Substitutions in a minibinder against an NYN domain protein

The target is an NYN domain-containing protein from Candidatus Lokiarchaeota.

Target sequence: MGQILDKKRMIIFCDHANIFHNIEELKIRINYSKLKEIFSENHHLIGFFIYMGIPDKILPKKRNFLNYLRAQGFIIQPKPIIISPTGIKKQKGVDVFIYKDIVELAEEDTYDKAVLISGDSDFLDVVRKLKELKKEIEIWSFKKSISRSLIEEAGYENVHYIDDILDEIKY

Starting binder: NDEDDEDELMLRLLEDAEKRLRELAEENGIEVSEKEIQKIMVDIMIEVMFYLESEDPDIVEKVEELVPMVVKSLKNQ

Computed backbone of the complex, before any changes:
């Protein structure tokens, strides 16, 4: 055997808000443990990051729940909520916080392959940056939600569709 | 104090959901290991956190609906 069989180290970066509307429209509920098992097959999973809009002022009170999820391999990452002048709550753009995590962890050499669960074209720069850092990336999205520019930048062979695995990951 | 109410609601929803899961599994003759229950409760916890984040007014109903869906999925395995 010429090379020791090494599993690539993987981190999953889930932009939950991006896929949420499709999940609600389809009236399905996701088995996240099964999704994690499917993605981590043949890989060493470092973590499954799920990005949610959580106001900073309430994070300490949810610490026990976050610690439990972390022990199960799920890391909930906050995204700041922006309150407009009219009082409407909006999540800040995902590229600021997800971009920071993806790139910093890649620069620290914590993973070999990123799985990005989002179809948003705001992630074009992430794909370009990971190419520069010589990290692999897979994009997972719903077919109707993925931008053409993201498919072209990542390459067709690196884009996969949640639509194709629904029966395995839904309840 | 609204934050304390959210934590208490979260705890109640998770506790009630686990009880209901065990009850429905037993009623349907489904044997579910403790490890399987832990995985299911992880999924429920992720949903509860998301519904709290979005301030979904139907959070109680949505959590209650998930348990029968999970049991139905287990029956079809």

Every structure and binding outcome here comes from computation rather than experiment.

1. Binder Asp43 touches target Asn31 and hydrogen-bonds to Tyr171 and the Tyr32 and Ser33 backbone, while binder Met69 rests against target Arg29. What happens to binding with p.Asp43Ser + p.Met69Ile?

Prediction: Binding decreases, so the starting binder stays. Ile69 still meets target Arg29, but Ser43 loses target Asn31 and Ser33. Serine may be too short to replace aspartate's polar network.

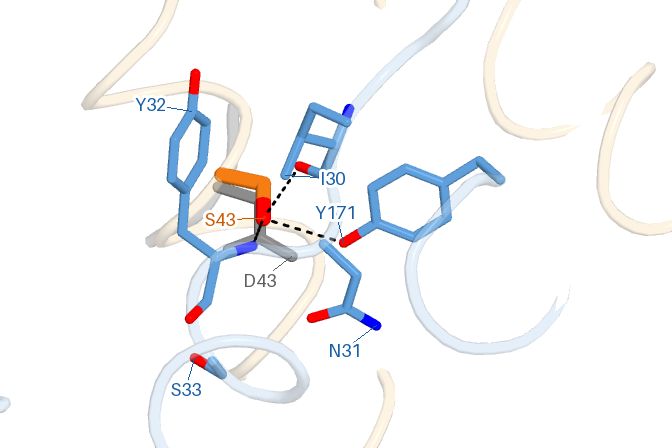
The p.Asp43Ser site (old side chain gray, new orange) with target Asn31, Tyr32, Ser33 and Tyr171 (blue). Here and below, any dashes link polar atoms that lie close in one sampled model; the description keeps to bonds found in a majority of the models.

2. Binder Leu66 and Met69 both lean on target Arg29. Does p.Leu66Phe + p.Met69Ile hurt or help binding?

Prediction: It helps greatly, and this becomes the best design so far. Both new side chains keep target Arg29 and add Tyr171. An aromatic ring plausibly suits these flat neighbors, although neither substitution is tested alone.

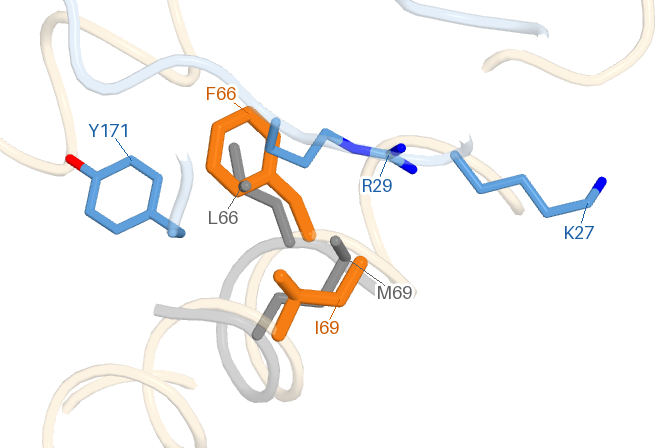
The p.Leu66Phe + p.Met69Ile sites with target Lys27, Arg29 and Tyr171.

3. Binder Glu53 touches target Gly53, and binder loop residue Asp56 lies near the similarly charged target Glu24. Does p.Glu53Leu + p.Asp56Arg push affinity up or down from the best design so far?

Prediction: Neither direction, it seems, and the pair is dropped. Leu53 meets target Met52 and Ile54, and Arg56 forms a salt bridge with target Glu24. Packing lost elsewhere may offset these gains.

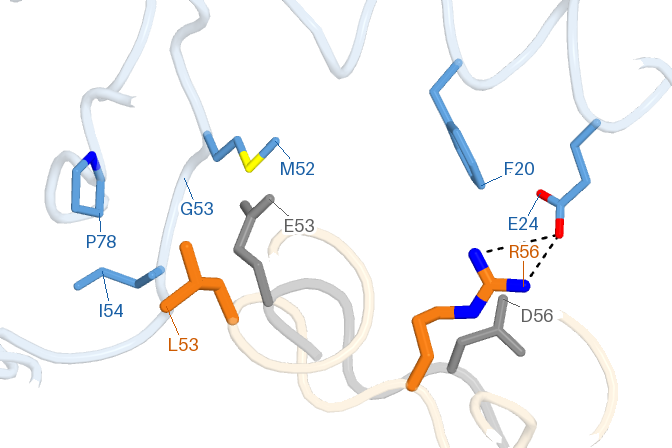
The p.Glu53Leu + p.Asp56Arg sites with target Glu24, Met52, Gly53 and Ile54.

4. Binder Asp4 grazes target Leu59, and binder Tyr51, in helix 2, lies against target Phe20. Would p.Asp4Glu + p.Tyr51Arg make a stronger or weaker binder?

Prediction: Stronger, and both substitutions join the best design so far. Glu4 has no lasting target contact, while Arg51 forms a salt bridge with target Glu24. That pairing probably explains the gain, despite the positive target Arg29 nearby.

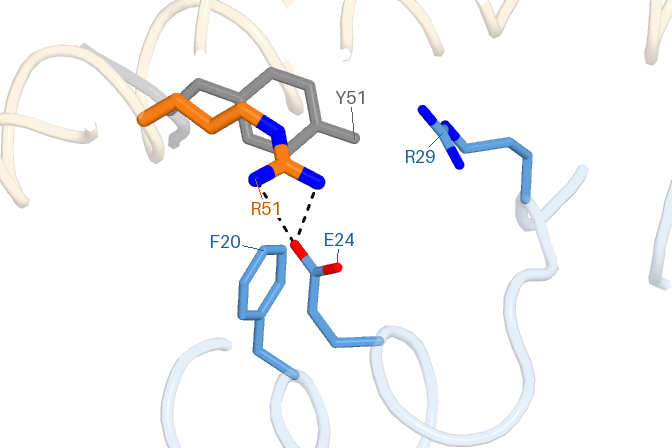
The p.Tyr51Arg site with target Phe20, Glu24 and Arg29.

5. Binder Met10 and Met45 share target Phe65, with Met45 also reaching target Tyr68 and Leu69. Would skipping p.Met10Leu + p.Met45Leu mean missing a better binder?

Prediction: No, it binds about the same, and both methionines stay. The leucines keep these contacts except target Tyr68, suggesting that this hydrophobic patch accepts either shape.

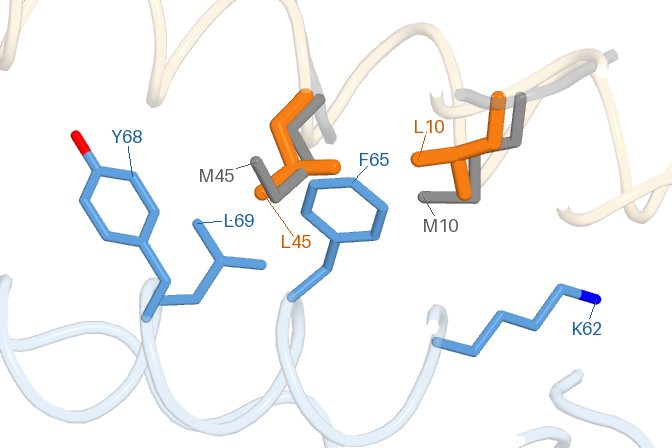
The p.Met10Leu + p.Met45Leu sites with target Phe65, Tyr68 and Leu69.

6. Binder Leu14 contacts target Phe65, and binder Val42 sits against target Leu69, Gln72 and Phe74. What is the expected outcome of p.Leu14Met + p.Val42Ala?

Prediction: Probably unchanged binding, so neither is kept. Met14 makes no stable contact, and Ala42 retains only target Gln72. New packing by binder Met41 and Ile46, against target Tyr68 and Leu69 respectively, may compensate.

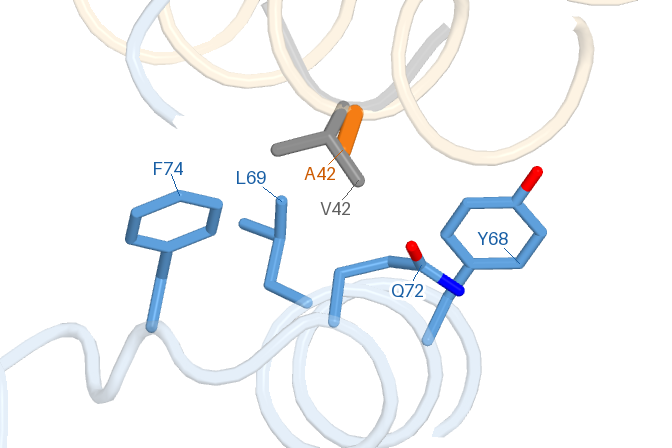
The p.Val42Ala site with target Leu69, Gln72 and Phe74.

7. Binder Gln38 brushes target Tyr68 and Gln72, a helical turn from where binder Val42 meets target Leu69, Gln72 and Phe74. What happens to binding with p.Gln38Gly + p.Val42Ala?

Prediction: Binding stays put, and the pair is set aside. The Gly38 backbone hydrogen-bonds to target Tyr68, and Ala42 keeps target Gln72 and Phe74. Binder Ile46 again picks up target Leu69, perhaps covering for the smaller residue.

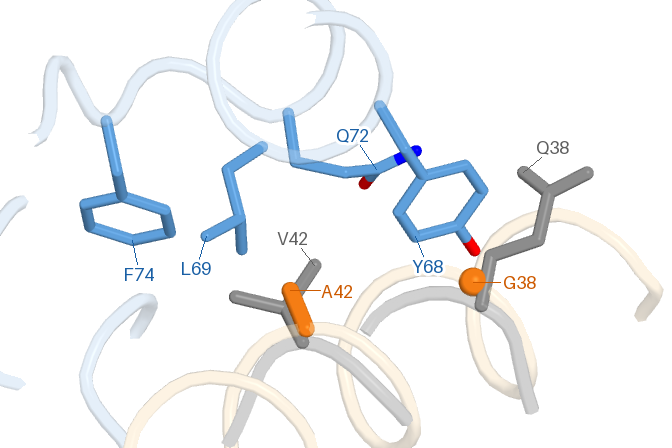
The p.Gln38Gly + p.Val42Ala sites with target Tyr68, Leu69, Gln72 and Phe74.

8. Binder Phe50 nestles among target His16, Ala17, Phe20 and Met52, while binder Arg51 pairs with target Glu24. Does p.Phe50Ile + p.Arg51His hurt or help binding?

Prediction: It hurts badly and is discarded. Ile50 keeps all but target Ala17, and His51 has no steady partner. The lost salt bridge and a poorer fit of branched isoleucine may both contribute, but their shares cannot be separated.

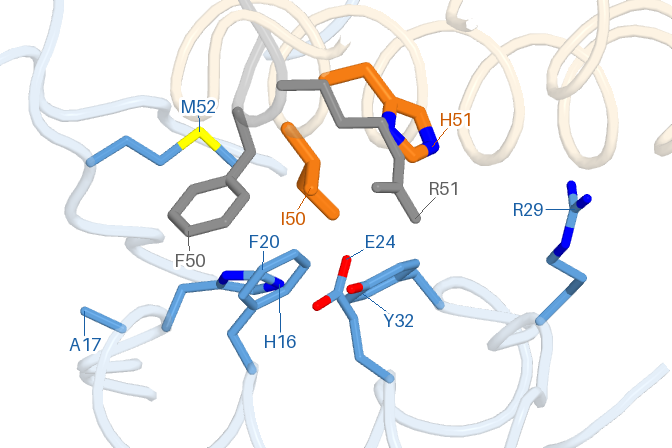
The p.Phe50Ile + p.Arg51His sites with target His16, Ala17, Phe20, Glu24 and Met52.

9. Binder Val42 touches target Leu69, Gln72 and Phe74, and binder Ile46 presses against target Tyr32 and Ile50. Does p.Val42Asn + p.Ile46Ala push affinity up or down?

Prediction: Sharply down, so neither is kept. Asn42 only skims target Gln72 and Phe74, while Ala46 touches target Tyr32 and Phe74 but misses Ile50. Adding polarity while removing bulk likely leaves this hydrophobic surface poorly filled.

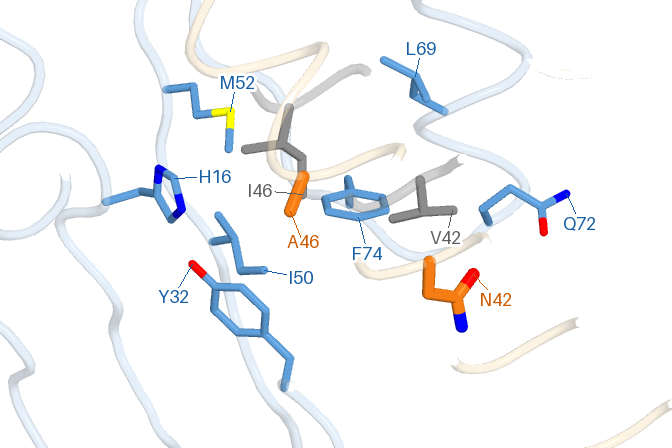
The p.Val42Asn + p.Ile46Ala sites with target Tyr32, Ile50, Gln72 and Phe74.

10. Binder Glu8 forms a salt bridge with target Lys61, and binder Ile69 contacts target Arg29 and Tyr171. What is the expected outcome of p.Glu8Asp + p.Ile69Val?

Prediction: Probably unchanged binding, and the best design so far stands. Asp8 preserves the bridge, and Val69 holds only target Tyr171, so this position's contact with target Arg29 appears dispensable.

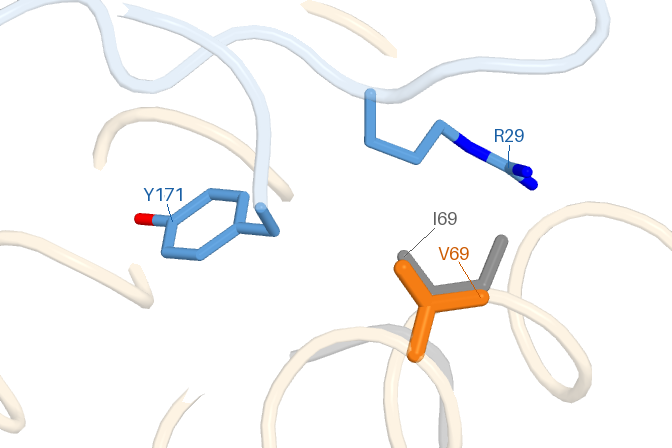
The p.Ile69Val site with target Arg29 and Tyr171.

11. Binder Gln38 lightly touches target Tyr68 and Gln72, and binder Met45 covers target Phe65, Tyr68 and Leu69. Would passing over p.Gln38Gly + p.Met45Leu mean missing a better binder?

Prediction: No, binding is similar, and neither carries forward. Leu45 gives up target Tyr68, which gains a hydrogen bond with the binder's Gly38 backbone. Leucine seems to cover enough of the patch.

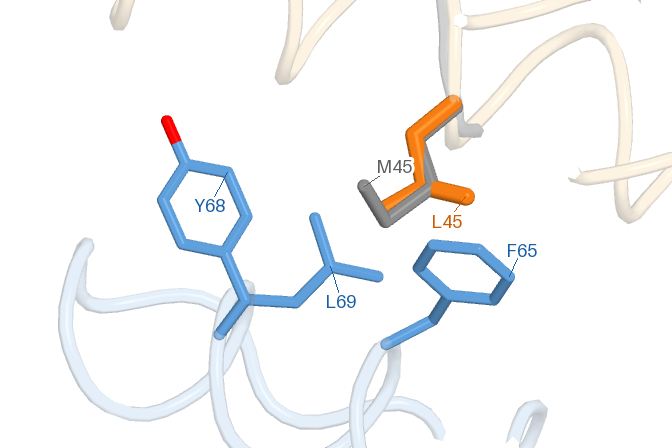
The p.Met45Leu site with target Phe65, Tyr68 and Leu69.

12. Binder Glu8 pairs with target Lys61, and binder Phe50 contacts target His16, Ala17, Phe20 and Met52. Would p.Glu8Asp + p.Phe50Met make a stronger or weaker binder?

Prediction: Neither; it is comparable and is not adopted. Asp8 keeps the salt bridge, and Met50 retains target His16 and Phe20. Flexible methionine apparently stands in for the ring, so losing target Ala17 is unlikely by itself to explain design 8.

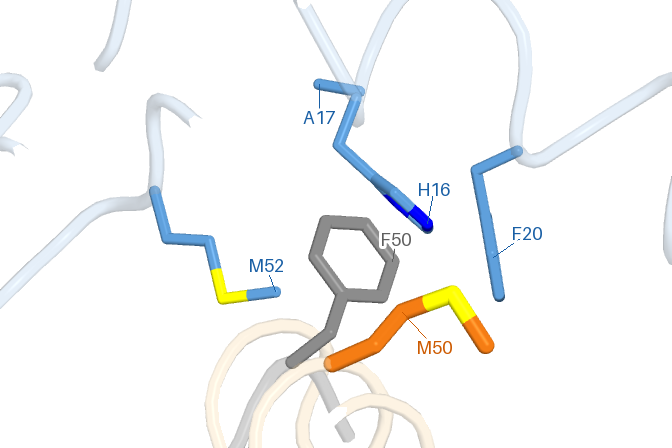
The p.Phe50Met site with target His16, Ala17, Phe20 and Met52.

13. Binder Glu3, in helix 1, and Asp58, in a loop, have no persistent target contacts. What happens to binding with p.Glu3Asp + p.Asp58Lys?

Prediction: Binding holds level, and the pair is left out. Neither new residue engages the target, which probably explains why even a charge reversal matters little.

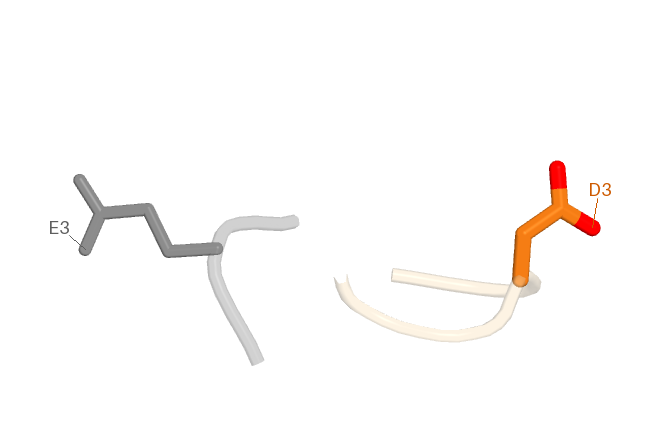
The p.Glu3Asp site, with the old binder overlaid on the new pose and no target residue close enough to draw.

14. Binder Ile40 rests on target Tyr171, and binder Glu53 on target Gly53. Does p.Ile40Val + p.Glu53Gly hurt or help binding?

Prediction: Neither, so the best design so far remains. Val40 keeps target Tyr171, while the new glycine just grazes target Gly53, Pro55, Ile81 and Gln91. The glutamate side chain seems to add little.

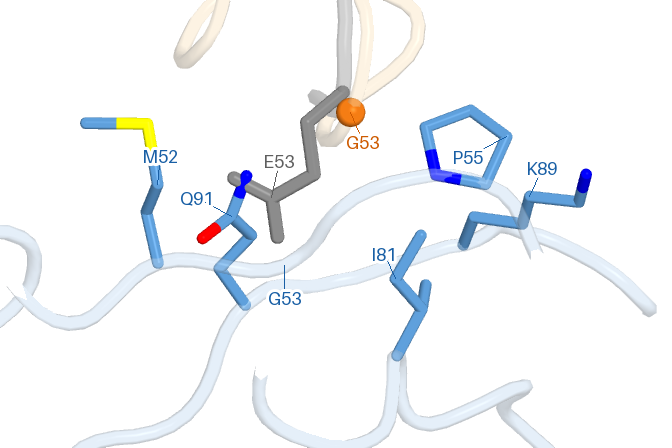
The p.Glu53Gly site with target Gly53, Pro55, Ile81 and Gln91.

15. Binder Asp43 hydrogen-bonds to target Tyr171 and the Tyr32 backbone, and binder Phe66 lies against target Arg29 and Tyr171. Does p.Asp43Phe + p.Phe66Gln push affinity up or down?

Prediction: Far down, and the pair is rejected. The complex cannot be modelled reliably, so no new contacts explain the result. Plausibly, bulky Phe43 cannot replace aspartate's hydrogen bonds, and Gln66 sacrifices aromatic packing.

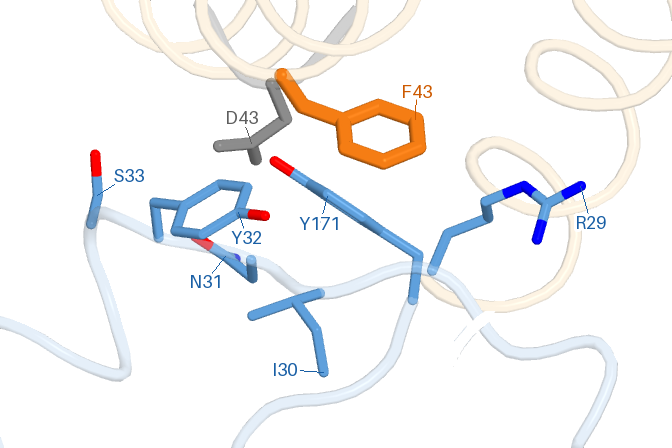
The p.Asp43Phe site with target Asn31, Tyr32, Ser33 and Tyr171.

The best overall is design 4, carrying p.Asp4Glu + p.Tyr51Arg + p.Leu66Phe + p.Met69Ile. It is predicted to bind far better than the starting binder, with a confidently modelled interface.

Final binder: NDEEDEDELMLRLLEDAEKRLRELAEENGIEVSEKEIQKIMVDIMIEVMFRLESEDPDIVEKVEEFVPIVVKSLKNQ

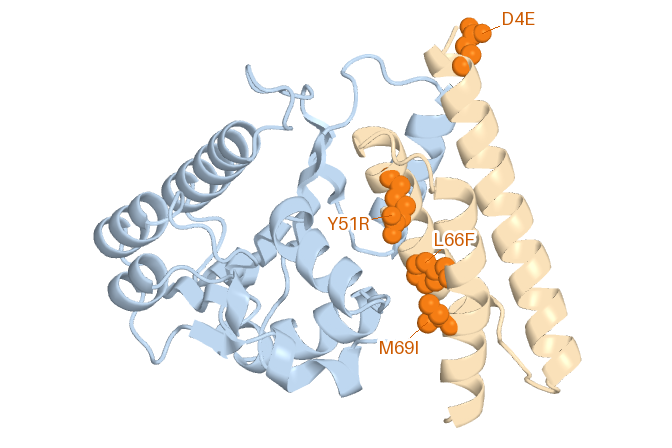
The final complex, with the target pale blue, the binder pale orange and substituted side chains as orange spheres.

The predictions favor a hydrophobic face on binder helix 2: methionine or leucine at 45 against target Phe65 and Leu69, isoleucine at 46 against target Tyr32 and Ile50, and phenylalanine or methionine at 50 against target His16 and Phe20. Alongside it, they favor binder Asp43 for hydrogen bonds to target Tyr32 and Tyr171, and binder Arg51 opposite target Glu24. On helix 3, they favor Phe66 against target Arg29 and Tyr171, with isoleucine or valine at binder position 69.

Binder positions 3, 38, 53 and 58 appear tolerant, and 42 accepts alanine. Judging from paired substitutions, the predictions argue against replacing Asp43, combining a polar residue at 42 with a small one at 46, or putting isoleucine at 50 together with histidine at 51.